# Tuning a nanobody against a ShlB/FhaC/HecB family protein

The surface this nanobody covers is a patch of beta strands and their connecting loops, where aromatic and aliphatic side chains mix with small polar ones. It belongs to a ShlB/FhaC/HecB family hemolysin secretion/activation protein from Enterobacterales, and the sequence used may be just one domain.

Target: MPRSKFRRFSASASWFYPMTSTVYWLTAAWGQTTPDRLYASEQLSVGGQYSVRGLKEQYLSGNRGGYWRNELTWQWMTVPGVGAFSATGALDTGHVMRQKGITDGGTLTGASVGLELTGRRLSQALTLGMPLSYPDRLSPDKHVVYWQATVSL

Starting nanobody: QVQLVESGGGSVQAGGSLRLSCAASGKTSEIKQYGWFRQAPGKEREGVAALLPQFGVPYYADSVKGRFTVSLDNAKNTVYLQMNSLKPEDTALYYCAAANYLNVEVLDADYYLYWGQGTQVTVSA

Predicted starting complex, target first:
Amino acid sequence: MPRSKFRRFSASASWFYPMTSTVYWLTAAWGQTTPDRLYASEQLSVGGQYSVRGLKEQYLSGNRGGYWRNELTWQWMTVPGVGAFSATGALDTGHVMRQKGITDGGTLTGASVGLELTGRRLSQALTLGMPLSYPDRLSPDKHVVYWQATVSL
Amino acid sequence: QVQLVESGGGSVQAGGSLRLSCAASGKTSEIKQYGWFRQAPGKEREGVAALLPQFGVPYYADSVKGRFTVSLDNAKNTVYLQMNSLKPEDTALYYCAAANYLNVEVLDADYYLYWGQGTQVTVSA
Repeated sequence: MPRSKFRRFSASASWFYPMTSTVYWLTAAWGQTTPDRLYASEQLSVGGQYSVRGLKEQYLSGNRGGYWRNELTWQWMTVPGVGAFSATGALDTGHVMRQKGITDGGTLTGASVGLELTGRRLSQALTLGMPLSYPDRLSPDKHVVYWQATVSL
Repeated sequence: QVQLVESGGGSVQAGGSLRLSCAASGKTSEIKQYGWFRQAPGKEREGVAALLPQFGVPYYADSVKGRFTVSLDNAKNTVYLQMNSLKPEDTALYYCAAANYLNVEVLDADYYLYWGQGTQVTVSA
């Protein structure tokens, strides 16, 4: 039975690297480990838009693991005072350590491409993703589409 | 939805130091970059320093590199600009700015969405 009080250690690192006047690389990694058994709500999850893009769901969960996200963004049109239009390619990978009685674990790798409008009052993003690698026991969707919109007034 | 209020400006002699503060309020969790800009009389506004909160990585204009330091206190949602070894050329109205998206040109004022009212810095010879 997981304990209601637990010790959990996590770390993250990220880097923003402007390559040209219109292209940047953004890379980030996050990881978690623990000596304790966690409730499902406190376990790390891998898969999905916020960990490994190209995977529709959080297919892997467990106590130990992490993910590494990479984005290459091209800001192909910018309207001063209004915002930017950009295209982003992503390549992400994540891992959950196998733990007998808890999770079989595994590695997910996915990719995506997307178009973004980011402005002062309106932001939109449309992303098409696909899984590149996953454990044989999983049957992820071959494609995923994300659409997000934010209005700030 | 984000308000920025600068403080800490004033007059100093050349070689002196000042620390500017920029208190952010509102939807501060959406802020992806902060910038410090300045505008001297008769000149165009120029970027001085920028900070990307997610990465903790500062950027500086060549004219201030090594003399100015930008930092962020996440608990107070306050961005600081520590200005050391001030020169008369640093005399300007200093602005704090923010944006809810990243931009490669982090010191380009056109890509900042939210602006403070400015605080005057005067450096006498």

Every structure and outcome here is computed, with nothing measured. Residues are numbered sequentially along each chain, without an antibody numbering scheme. Each trial makes one substitution in the nanobody and is compared with the reference, the best design so far.

## Y111V

What does a smaller side chain do at CDR3 position 111? The starting design has no reliable pose, so Y111 has no contacts to describe.

Y111V ranks higher and becomes the reference. The nanobody now settles on the target, with V111 just grazing target T78. So light a contact suggests that removing the ring matters more than anything valine adds.

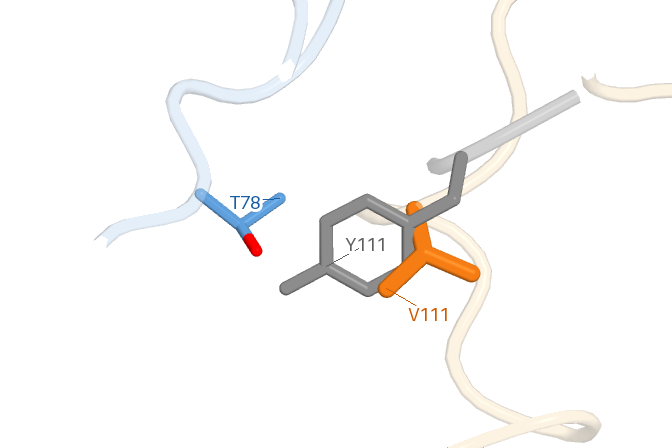
Y111V and target T78, with the old side chain in gray, the new one in orange and the target in blue. Here and below, any dashes link polar atoms that lie close in one sampled model; the description keeps to bonds found in a majority of the models.

## L113F

How does an aromatic ring fare in place of L113? This CDR3 leucine rests against target V82, G119 and R120.

The design ranks lower. F113 keeps G119 and R120 but trades V82 for G83 and T118. Branched leucine may fit beside the valine better than a flat ring does.

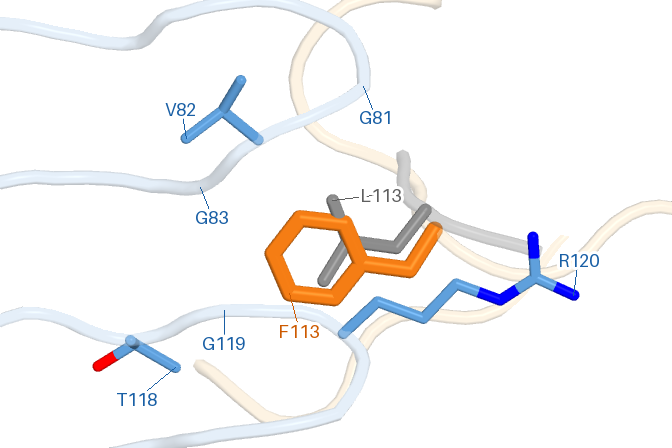
L113F among target V82, G83, T118, G119 and R120.

## E30K

Does reversing a charge in CDR1 matter? E30 has no consistent partner on the target.

The ranking is about the same, and E30 stays. K30 brushes target T150, while the nanobody's V104 loses a backbone hydrogen bond to target Q75. Charge here seems to count for little in this pose.

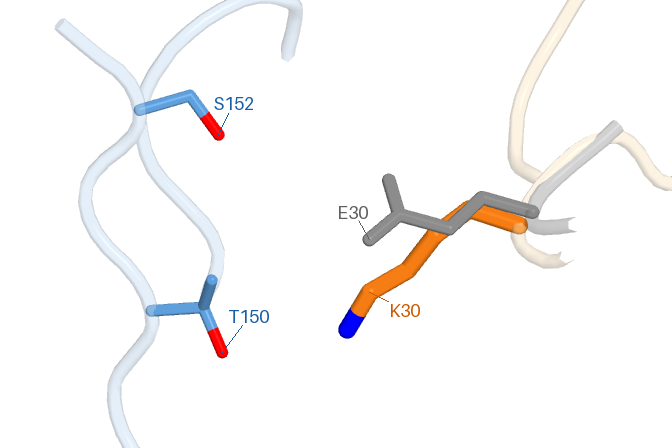
E30K near target T150 and S152.

## Y101W

What happens when Y101 becomes tryptophan? This CDR3 tyrosine lies on target G83, A84 and T118.

Y101W ranks lower, and the model no longer places the nanobody with confidence. Small residues offer a ring a flat resting place, but the larger indole may not fit it.

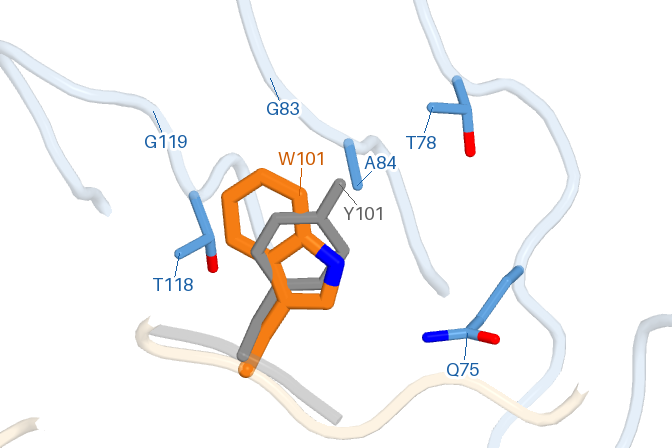
Y101W with target G83, A84, T118 and their neighbors.

## Y59F

What does removing a hydroxyl do in CDR2? Y59 only skims target F16.

The variant ranks lower and has no dependable pose. That faint contact does not explain the result, though the hydroxyl may have a polar role that phenylalanine cannot fill.

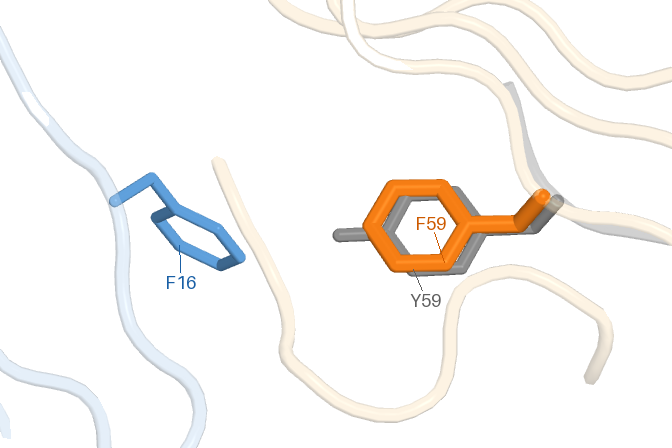
Y59F beside target F16.

## N103H

How does histidine compare with asparagine at CDR3 position 103? N103 sits against target Q75 and hydrogen bonds to it.

N103H ranks higher and is carried forward. H103 still leans on Q75 and now hydrogen bonds to target T78. Its ring probably suits this polar spot by combining a packing face with nitrogens that can reach the threonine.

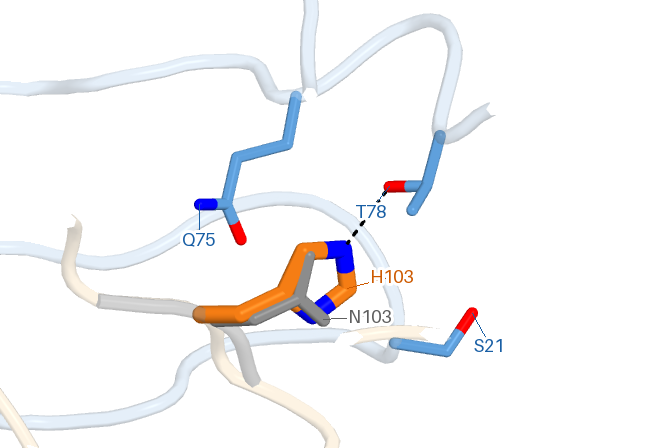
N103H with target S21, Q75 and T78.

## L52F

What comes of pairing two phenylalanines? L52, in CDR2, is in contact with target F16.

This one ranks lower. F52 meets the same residue and gains no others, so the contacts offer no clear cause. The stiffer ring may be harder to accommodate.

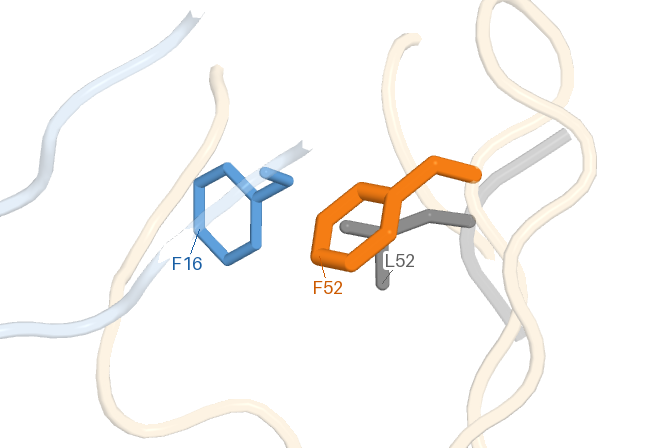
L52F next to target F16.

## E105T

What if CDR3 position 105 is short and neutral? E105 lies against target S21.

E105T ranks far lower, leaving no trustworthy pose. The lost negative charge could be responsible, or threonine's branch near the backbone could disturb the loop.

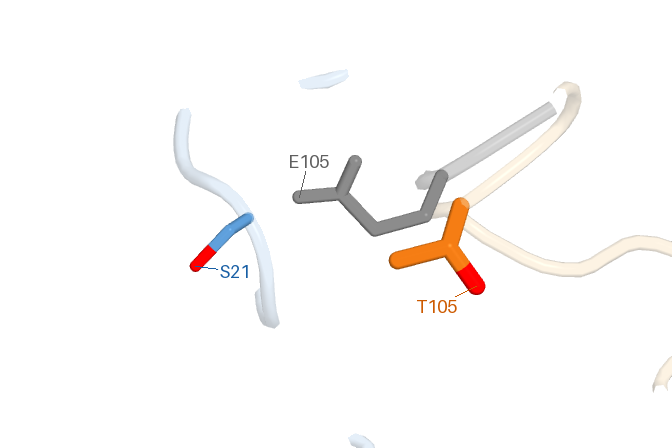
E105T near target S21.

## V104A

What is the effect of trimming V104? This CDR3 valine touches target P18, S21, V23 and Y24, and its backbone hydrogen bonds to Q75.

The design ranks higher, making it the new reference. A104 keeps V23, Y24 and the backbone bond, and exchanges P18 and S21 for T22. A lone methyl group plausibly lets the loop seat more comfortably.

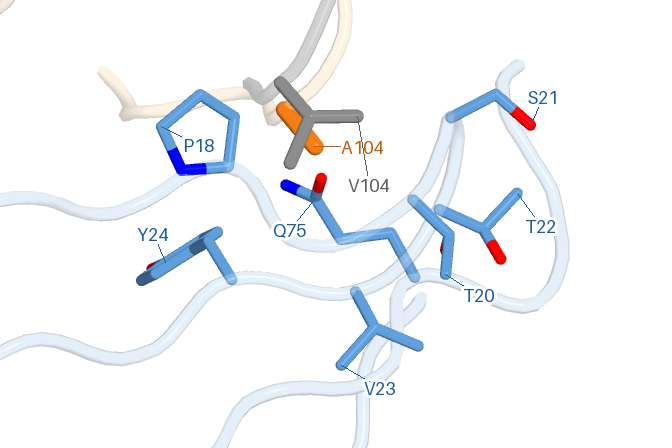
V104A with target P18, S21, T22, V23, Y24 and Q75.

## Y101W

How does tryptophan at 101 behave with H103 and A104 in place? Y101 still covers target G83, A84 and T118.

Here it ranks far lower. W101 shifts from A84 toward G119. The nanobody also loses H103's contact with target T78, L113's with V82, and the backbone bond from D110 to G81. Both tryptophan trials fit the idea that the extra bulk displaces CDR3.

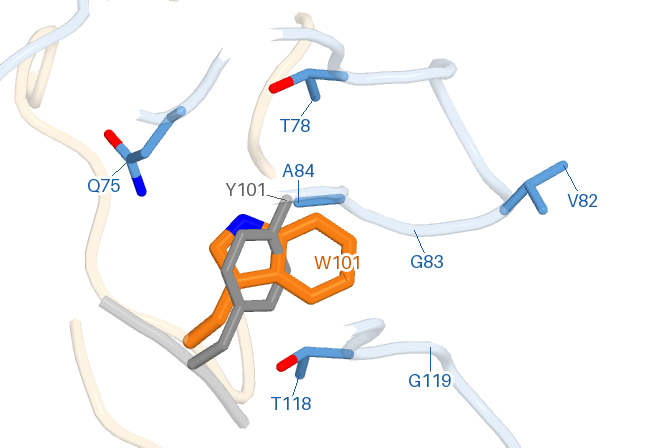
Y101W with target T78, V82, G83, A84, T118 and G119.

## N100K

What does a long, positive side chain do at CDR3 position 100? N100 hydrogen bonds to the backbone of target G119.

N100K ranks far lower. The lysine bonds to target S123 instead, and three nanobody contacts disappear: Y101 with target G83, H103 with T78, and D110 with G81. Swapping partners appears to pull the loop out of position.

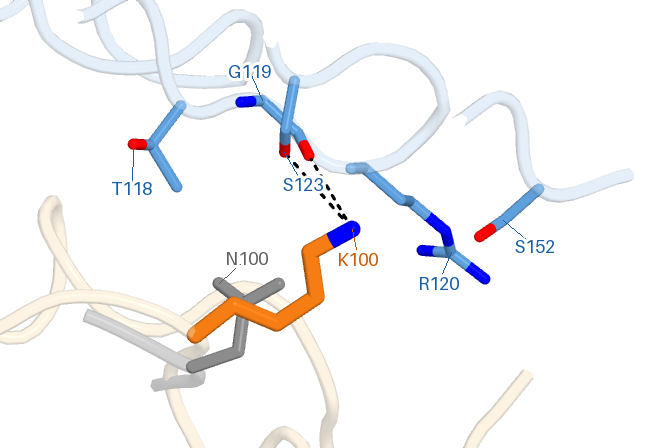
N100K with target G119, R120 and S123.

## N100Q

And if the amide is kept but extended by one carbon? The reference again has N100 bonded to the target's G119 backbone.

Glutamine ranks far lower, with no convincing placement of the nanobody. Since the amide is unchanged, reach is the likely problem.

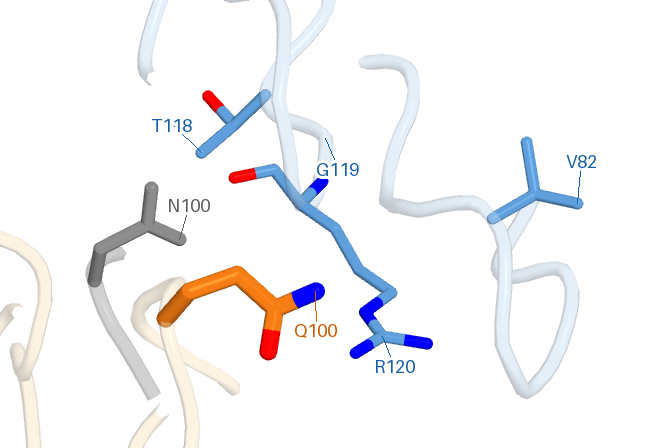
N100Q near target T118, G119 and R120.

## N100D

What about the same length with a negative charge? Aspartate replaces the amide that N100 presents to target G119.

The result ranks lower. D100 makes only glancing contact with target G119 and R120, and the H103 contact with T78 and the D110 bond to G81 both go. A carboxylate cannot donate a hydrogen bond to a backbone carbonyl, which may be what this site requires.

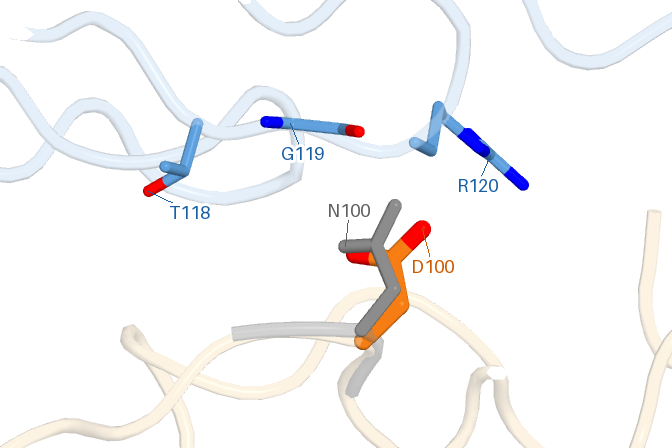
N100D beside target T118, G119 and R120.

## K27R

Does the kind of positive group matter in CDR1? K27 lightly touches target S152.

The two designs rank about level, so lysine remains. R27 touches S152 just as lightly, though the nanobody's H103 loses contact with target T78. This peripheral spot seems to accept either side chain.

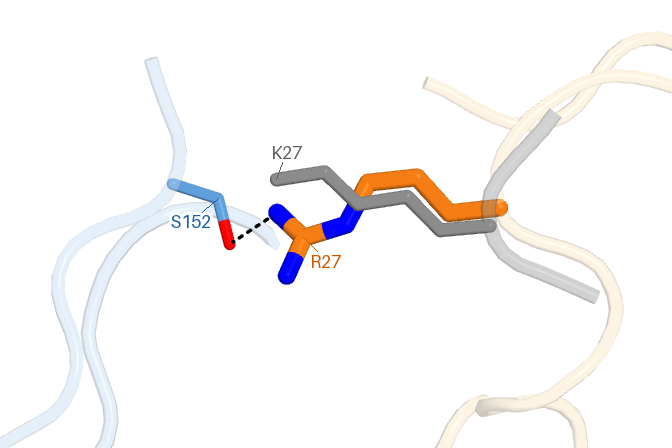
K27R beside target S152.

## E105D

What does shortening E105 do when its charge is kept? The glutamate still rests on target S21.

E105D ranks higher and joins the reference. D105 keeps the S21 contact, and hydrogen bonds appear elsewhere: from nanobody K27 to the backbone of target L153, from E30 to S152, and from N100 to the R120 backbone. The shorter acid may let the whole nanobody settle differently. Alongside the threonine result, this suggests that shortness alone is not enough.

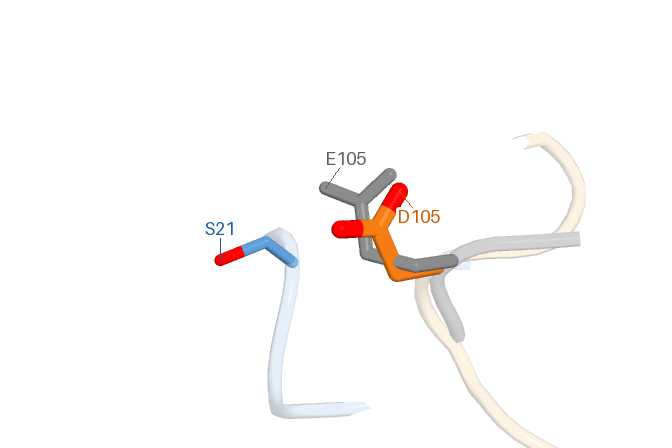
E105D next to target S21.

## N100Y

How does an aromatic residue fare at 100? N100 now hydrogen bonds to the backbones of both target G119 and R120.

N100Y ranks far lower. Y100 lies against both residues but bonds only to R120. The nanobody's K27, E30 and H103 lose their hydrogen bonds to target L153, S152 and Q75, respectively. All four replacements point toward a site that needs a short hydrogen bond donor.

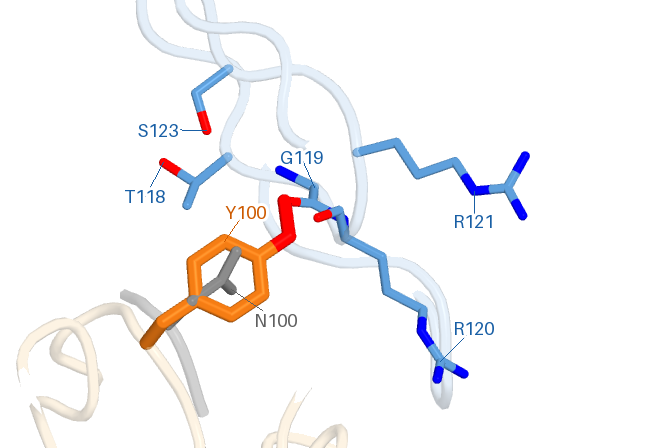
N100Y with target T118, G119, R120, R121 and S123.

## The final design

The best design carries Y111V + N103H + V104A + E105D, all in CDR3. It ranks far higher than the start and has a confidently predicted interface.

Final nanobody: QVQLVESGGGSVQAGGSLRLSCAASGKTSEIKQYGWFRQAPGKEREGVAALLPQFGVPYYADSVKGRFTVSLDNAKNTVYLQMNSLKPEDTALYYCAAANYLHADVLDADVYLYWGQGTQVTVSA

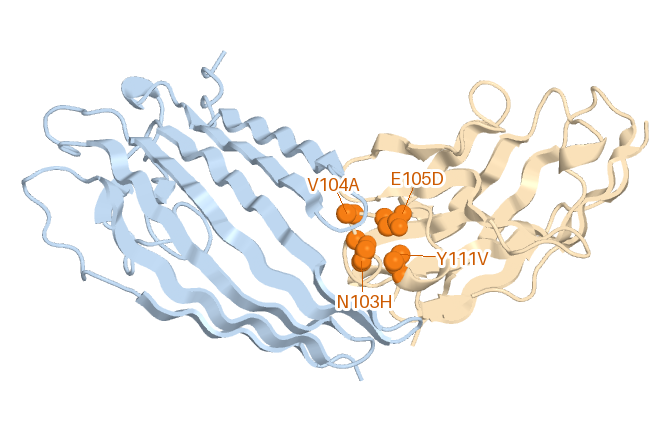
The final complex, with the target in pale blue, the nanobody in pale orange and side chains that differ from the start as orange spheres.

## What this target wants

The predictions favor an interface led by CDR3. They prefer asparagine at 100 to bond with the target's G119 and R120 backbone, and tyrosine at 101 over G83, A84 and T118. Histidine suits 103, bonding to Q75 and T78. Position 104 does best with little bulk, 105 with a short acid beside target S21, 111 with valine over tyrosine, and 113 with leucine against target V82. The nanobody's L102, A104, D110 and L113 add hydrogen bonds through their own backbones.

CDR2 covers the area around target F16 with L52, the untested F55, and Y59, whose final hydrogen bond to the F16 backbone may explain why tyrosine is preferred. CDR1 positions 27 and 30 look more tolerant, though both were tested before their hydrogen bonds formed.

The models argue against larger side chains at 52, 100, 101 and 113, against removing the hydrogen bond donors at 59 and 100, and against threonine at 105.